# Designing a Minibinder Against a DUF3102 Protein

The target is a DUF3102 domain-containing protein from Azospirillum.

Target sequence: MAKRPPLKLFDADEIKRSIAPLAQRLPSNRASDHGDAQAPEPTTPDEYVETIDRLWEEAQKSFLAIGRYLDEAQKKLSAEQFAHVIERLRFGKVVRSQIMTAYRAVTAGLLPPGVEAAGYSVVYHAATLSDTERAQAVAEGVIRPDMRRTEIVAFKRRVRTNAAQREDDRRATLEAEKQRLLARVADIDRELSALA

Starting binder sequence: SSSSSEEEDRAEIRALLEKATASLERLEKAYDRYAARIEASEAGGEYDEEDEEALDELGDEAFEADFLIIFMQSLLS

Predicted structure:
Amino acid sequence: MAKRPPLKLFDADEIKRSIAPLAQRLPSNRASDHGDAQAPEPTTPDEYVETIDRLWEEAQKSFLAIGRYLDEAQKKLSAEQFAHVIERLRFGKVVRSQIMTAYRAVTAGLLPPGVEAAGYSVVYHAATLSDTERAQAVAEGVIRPDMRRTEIVAFKRRVRTNAAQREDDRRATLEAEKQRLLARVADIDRELSALA
Amino acid sequence: SSSSSEEEDRAEIRALLEKATASLERLEKAYDRYAARIEASEAGGEYDEEDEEALDELGDEAFEADFLIIFMQSLLS
Repeated sequence: MAKRPPLKLFDADEIKRSIAPLAQRLPSNRASDHGDAQAPEPTTPDEYVETIDRLWEEAQKSFLAIGRYLDEAQKKLSAEQFAHVIERLRFGKVVRSQIMTAYRAVTAGLLPPGVEAAGYSVVYHAATLSDTERAQAVAEGVIRPDMRRTEIVAFKRRVRTNAAQREDDRRATLEAEKQRLLARVADIDRELSALA
Repeated sequence: SSSSSEEEDRAEIRALLEKATASLERLEKAYDRYAARIEASEAGGEYDEEDEEALDELGDEAFEADFLIIFMQSLLS
């Protein structure tokens, strides 16, 4: 199968359209429970930016902490106990895997300091690069604290497509040389036979 | 009354939650298949750009699915 199949296995837009009227009719009065109760309410655009930025930074620390505890649980608990933990989490296998991969890359020192501010999903894409690819991404300025997911994904696509093409070209060259050598061996065999 | 209409709304949320959960399960299976293909491709040295794109799209869908499922569960609690 050379062509990528359509992959809309979860139609979020359809679900959102169905939820919207129901969410408006059902009680949803938890704004005060989710705000920063210890700070004065912002009133100016700059104050809103400052509050949102601070909460964003706190959220990034929380995702890394989630990754830490998942990694610790996997290492310290039995396989059966760890299975019990992950079965009871509110988020699924894919998100769990991405958070753990991002955490492990950060703690192993695979990425420049500060890149965790980009968010776990963006860090995940940087973490799935090879050592050579990451070094190139850093050198090109693709990996940095304000890196965006689309930049990492585009870099990965470009580098791996180019590498695959270079490998195919090299394989074709080696096969052609092999065929030339086999032909020459066949010629030599015929010449030897003719001397008999 | 409002309690009858609210129960109809909650029943619809439960149906959507069930649909979303089933879709997430299919998505997770697809994710595993593409991840395994990419791992095997790296061992053989051949890159398939479409498999990487598929994995990225499934990862985005999984995040949205987790968010929506959690949100719908909160509406029922």

Every structure and every effect on binding described here is a computed prediction, not a measurement.

## 1. Glu28Asn and Met72Tyr

In the binder's first helix, Glu28 hydrogen-bonds to the backbone of target Lys93. In its second, Met72 rests against target Ile15 and Ile19.

Replacing both brings a large predicted loss, with no reliable bound structure. Asparagine may be too short for the hydrogen bond, or tyrosine too bulky for methionine's place.

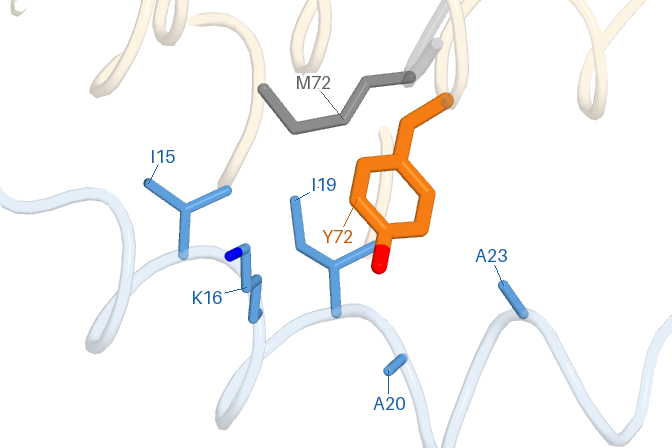
Met72Tyr near target Ile15 and Ile19, with the old side chain gray, the new one orange and target residues blue. Throughout, dashed lines are the polar contacts of just the one model drawn; the text counts only contacts that most of the models share.

## 2. Leu24Glu and Glu28Lys

Binder Leu24 only grazes target Phe10, while Glu28 bonds to the target backbone.

This candidate scores far below the starting design, and its placement is uncertain. Lysine cannot accept a hydrogen bond as glutamate does and may repel target Lys93, though Leu24Glu could also contribute.

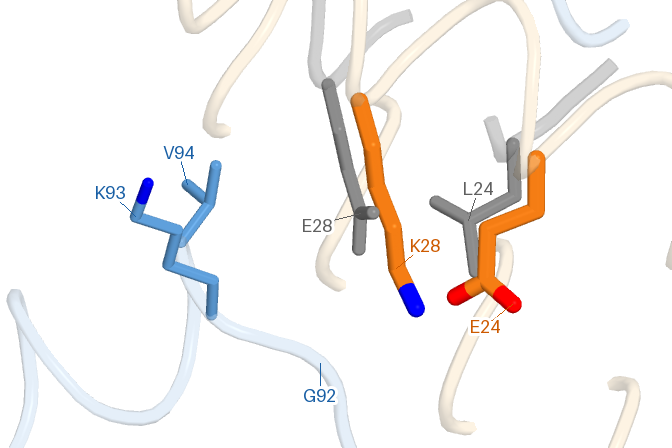
Glu28Lys and Leu24Glu near target Gly92, Lys93 and Val94.

## 3. Ile13Arg, Arg37Met and Glu42Gln

All three sit in the first helix, where only Ile13 has a steady target partner, Leu22.

Predicted affinity decreases sharply, and no dependable complex emerges. A charged arginine against leucine is the likeliest cause, but it is not tested alone.

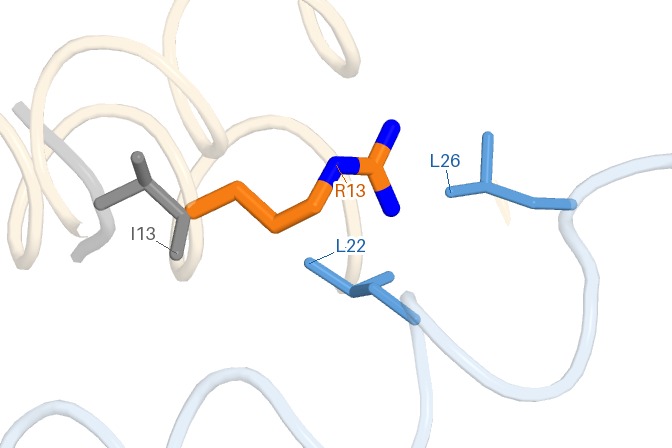
Ile13Arg beside target Leu22 and Leu26.

## 4. Ala20Thr, Glu50Met and Asp66Arg

Binder Ala20 touches target Phe10, and Glu50 touches target Arg4. Asp66 lies against target Phe91 and Val95 and hydrogen-bonds to the Gly92 backbone.

The combination is expected to hurt, and the binder's position becomes unclear. Arginine probably cannot reproduce aspartate's compact backbone contact, and branched threonine may crowd Phe10.

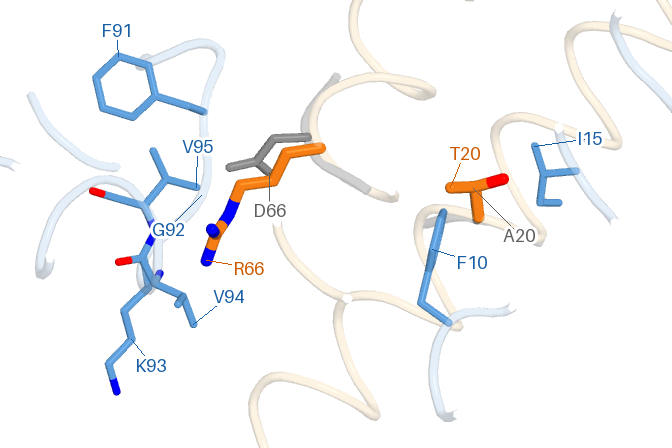
Asp66Arg and Ala20Thr, overlaid on the earlier design's pose, near target Phe10 and Phe91 to Val95.

## 5. Glu61Gln and Ile70Leu

In the second helix, Glu61 contacts target Lys8 and hydrogen-bonds to the backbone of Leu9 and Phe10. Ile70 leans on target Arg90.

The pair is predicted to be helpful and becomes the current lead. Gln61 keeps those contacts and adds a bond to the target Leu7 backbone, while Leu70 only brushes Arg90. Glutamine's amide both donates and accepts hydrogen bonds, which plausibly suits an exposed loop backbone.

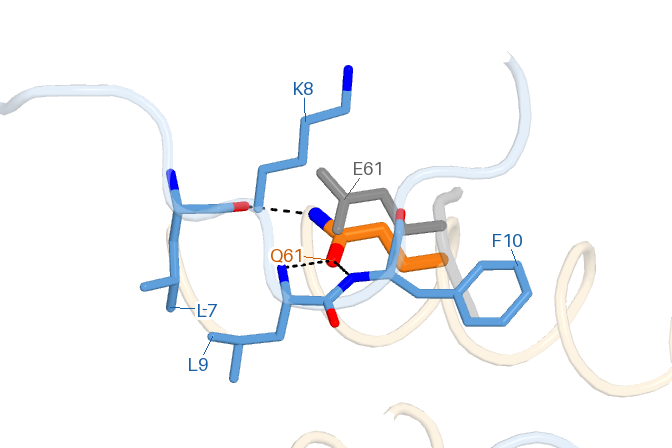
Glu61Gln along target Leu7 to Phe10.

## 6. Asp60Glu, Phe67Tyr and Leu68Ile

Binder Asp60 forms a salt bridge with target Arg149, Phe67 has no steady partner, and Leu68 nestles among target Phe10, Ala12, Ile15 and Lys16.

These replacements are predicted to be harmless but no improvement, so the current lead stays. Glu60 keeps the bridge, Tyr67 remains unengaged, and Ile68 loses Phe10 and Ile15. New salt bridges elsewhere may offset the lost packing.

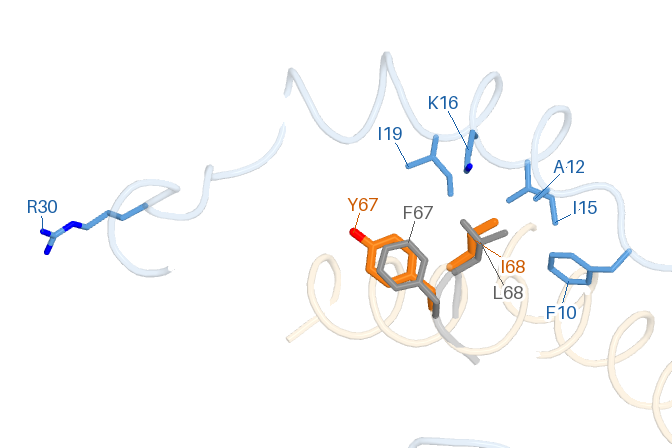
Leu68Ile and Phe67Tyr near target Phe10, Ala12, Ile15 and Lys16.

## 7. Ala20Pro and Gln61Glu

Binder Ala20 faces target Phe10, and Gln61 bonds to the backbone of the same loop.

The result is a large predicted loss, without a trustworthy bound arrangement. The starting design accommodates Glu61, so suspicion falls mainly on proline, which tends to disrupt helices.

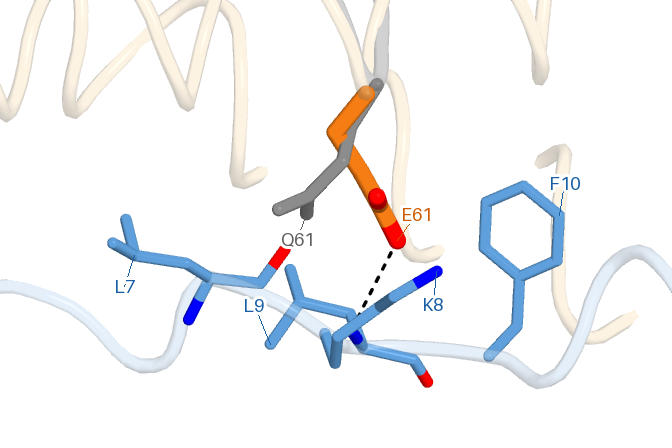
Gln61Glu beside target Leu7 to Phe10.

## 8. Leu24Arg and Glu28Ser

Binder Leu24 skims target Phe10. Glu28 both lies against target Lys93 and bonds to its backbone.

The candidate scores below the current lead. Arg24 just reaches target Gly92, while Ser28 has no steady contact. Serine is probably too short to stand in for glutamate.

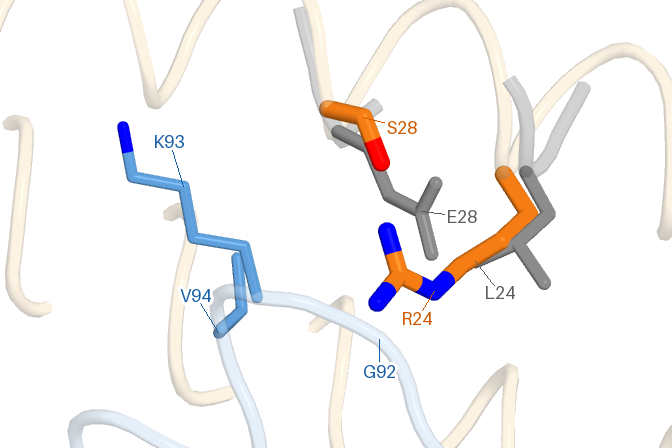
Glu28Ser and Leu24Arg near target Gly92 to Val94.

## 9. Leu24Arg, Leu70Ile and Ser74Asp

Binder Leu24 and Leu70 make only glancing contact with target Phe10 and Arg90, respectively. Ser74, late in the second helix, has no steady partner.

Predicted affinity increases, and all three are carried forward. Arg24 settles against target Gly92, the restored Ile70 contacts Arg90 and adds a backbone hydrogen bond, and Asp74 forms a salt bridge with Arg90. A firmer hold on this loop may explain the gain. Arg24's presence here also points to Glu28Ser as the previous candidate's weakness.

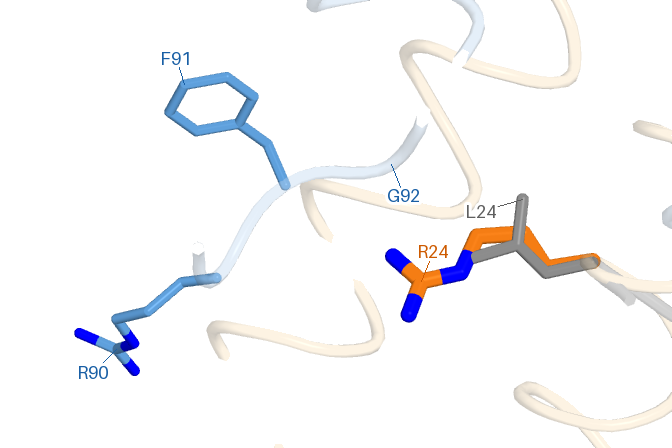
Leu24Arg beside target Arg90 to Gly92.

## 10. Ala20Tyr, Arg24Asn and Leu27Phe

Along the first helix, Ala20 meets target Phe10, Arg24 meets Gly92, and Leu27 lightly touches Leu9 and Phe10.

This set is predicted to be very harmful, leaving the binding mode unresolved. Two added aromatic rings may overcrowd Phe10, and asparagine may not reach Gly92.

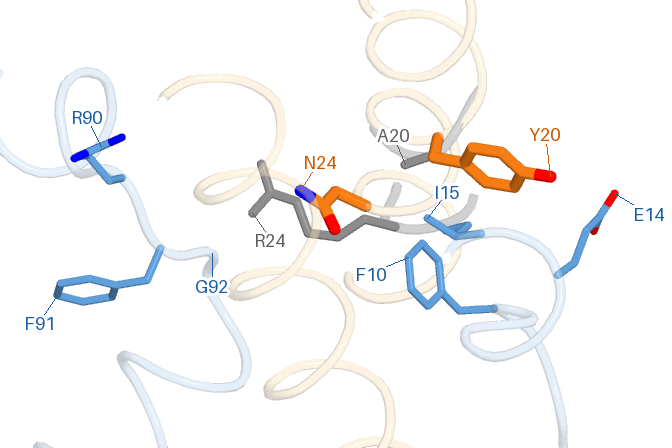
Ala20Tyr and Arg24Asn near target Phe10 and Gly92.

## 11. Ile13Val and Ala62Ser

Binder Ile13 rests on target Leu22, and Ala62, in the second helix, on target Val94.

A predicted gain makes this the current lead. Val13 touches both Leu22 and Ile19, binder Leu16 also reaches Ile19, and Ser62 stays on Val94. The smaller valine may let the helices sit closer, although serine's share is unknown.

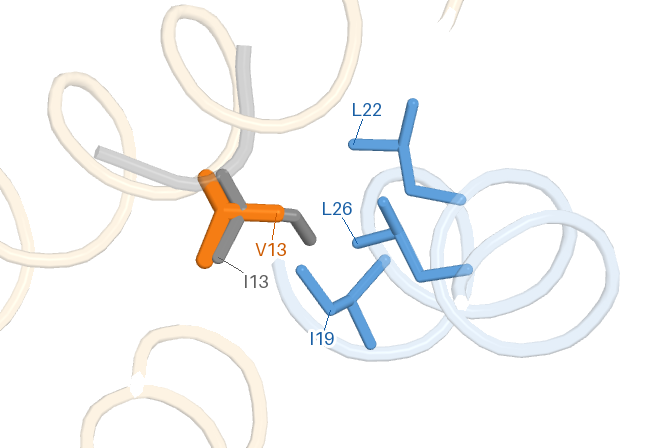
Ile13Val with target Ile19, Leu22 and Leu26.

## 12. Glu50Leu and Leu75Lys

Binder Glu50 sits at the edge of target Arg4 and Arg157. Leu75, near the binder's end, covers target Ile19 and Ala23.

Together the replacements are expected to hurt. Leu50 contacts Arg4, and Lys75 bonds to the backbone of Ala23 and Pro27 but leaves Ile19. Binder Met72 also loses target Ile15. The new hydrogen bonds apparently fail to repay the lost hydrophobic packing or the removed acid.

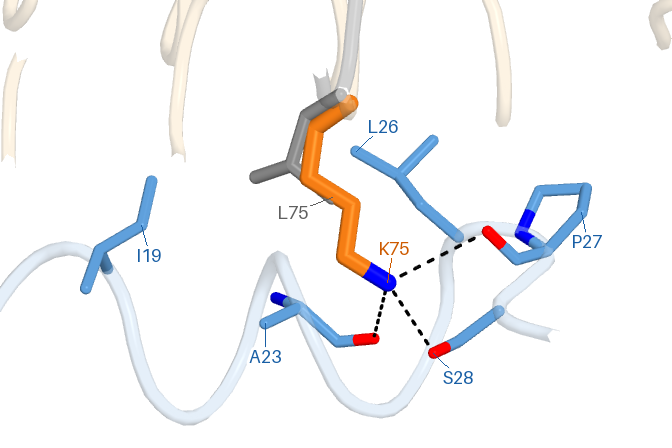
Leu75Lys near target Ile19, Ala23 and Pro27.

## 13. Tyr31Ile and Gln61Tyr

Binder Tyr31 lies on target Val94 and hydrogen-bonds to Gln98 and Tyr124. Gln61 holds the target backbone at Leu7, Leu9 and Phe10.

Predicted affinity decreases steeply, and the binder cannot be placed with confidence. Isoleucine lacks the aromatic ring's reach, and tyrosine is unlikely to reproduce glutamine's backbone bonds. Either could be responsible.

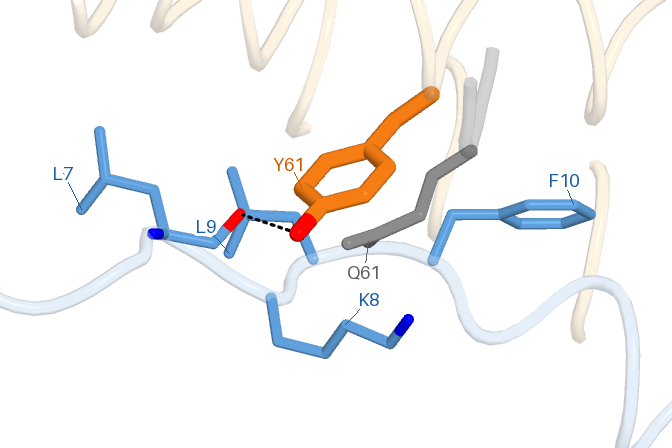
Gln61Tyr against target Leu7 to Phe10.

## 14. Asp9Met and Leu75Phe

Early in the first helix, Asp9 touches target Leu22 and Leu26 and forms a salt bridge with Arg25. Binder Leu75 contacts target Ile19 and Ala23.

This candidate scores far below the current lead. Met9 touches Leu22 and Arg25 without the bridge, Phe75 shifts to Leu26, and binder Val13 and Leu16 both lose Ile19. The missing charge pair and the uncovered Ile19 are both plausible causes.

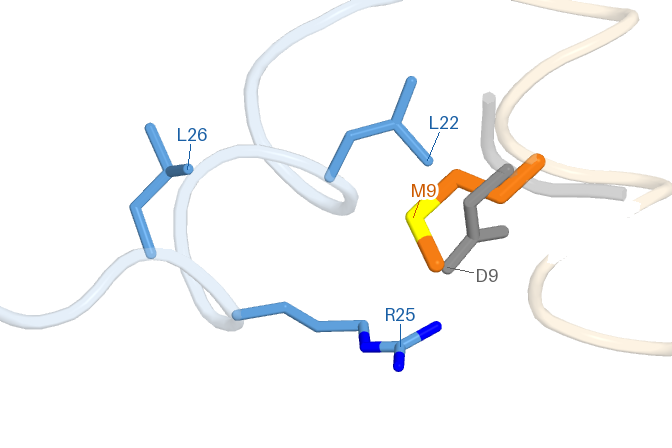
Asp9Met near target Leu22, Arg25 and Leu26.

## 15. Ala20Ser and Tyr31Trp

Binder Ala20 abuts target Phe10, while Tyr31 touches target Val94 and bonds to Gln98 and Tyr124.

The replacements are predicted to be helpful, and both enter the current lead. Ser20 stays against Phe10, and Trp31 spreads across Val94, Gln98 and Tyr124 without the earlier hydrogen bonds. Its broader ring may more than compensate, while serine seems small enough to fit. Neither is tested separately.

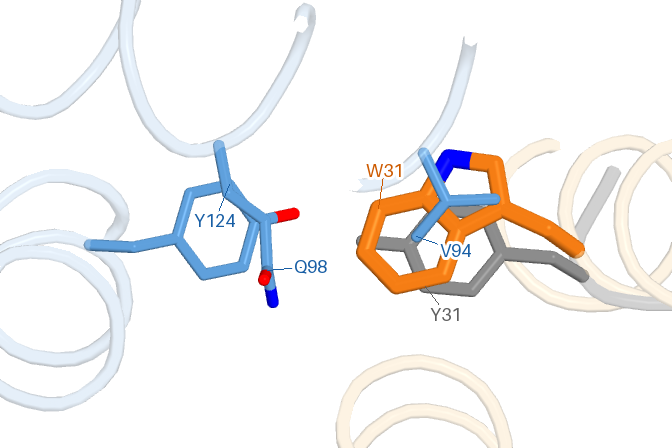
Tyr31Trp with target Val94, Gln98 and Tyr124.

## 16. Glu49Val, Asp51Val and Glu57Ser

In the second helix, Glu49 forms a salt bridge with target Arg157 and a hydrogen bond with Thr161. Asp51 has no steady partner, and Glu57 bonds to the target Leu7 backbone.

The outcome is a predicted loss. Val49 merely touches Arg157, Val51 stays unengaged, and Ser57 only grazes Pro6 and Leu7. Binder Glu42 also loses its bridge to target Arg160. Removing three acids probably weakens the match to this positively charged surface.

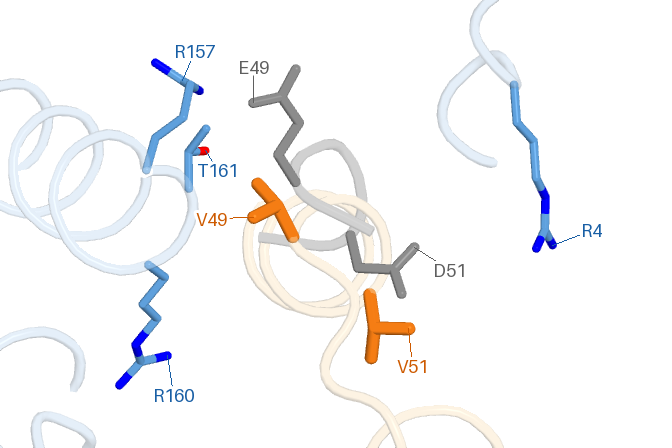
Glu49Val and Asp51Val near target Arg4, Arg157, Arg160 and Thr161.

## What the target wants from a binder

The best design is candidate 15, which scores far above the start and has a confidently predicted interface. It carries Ile13Val, Ala20Ser, Leu24Arg, Tyr31Trp, Glu61Gln, Ala62Ser and Ser74Asp.

Final binder sequence: SSSSSEEEDRAEVRALLEKSTASRERLEKAWDRYAARIEASEAGGEYDEEDEEALDELGDQSFEADFLIIFMQDLLS

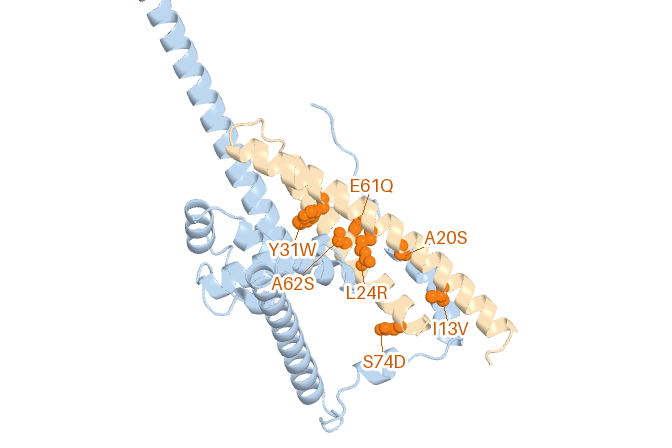
The final complex, with the target pale blue, the binder pale orange and side chains that differ from the start as orange spheres.

Since the replacements come in groups, lessons about single positions remain inferences.

The predictions favor acids facing the target's basic residues: binder Asp9 at target Arg25, Asp74 at Arg90, and Glu49, Glu52, Glu53, Asp56 and Asp60 along the stretch from Arg149 to Arg160. They also favor polar side chains that reach the target's backbone, with binder Glu57 and Gln61 at Leu7 to Phe10, and Glu28 and Asp66 at Gly92 and Lys93.

For packing, they favor hydrophobic binder residues at 13, 16, 68, 71, 72 and 75 against the target helix spanning Ile15 to Ala23. Binder position 31 suits a broad aromatic ring over target Val94, 24 accommodates arginine beside Gly92, and 20 and 62 suit small side chains against Phe10 and Val94.

They disfavor bulk or proline at binder position 20, positive charge at the hydrophobic positions 13 and 75, larger rings at 72 and 75, and the loss of side chains that form salt bridges or bond to the target's backbone.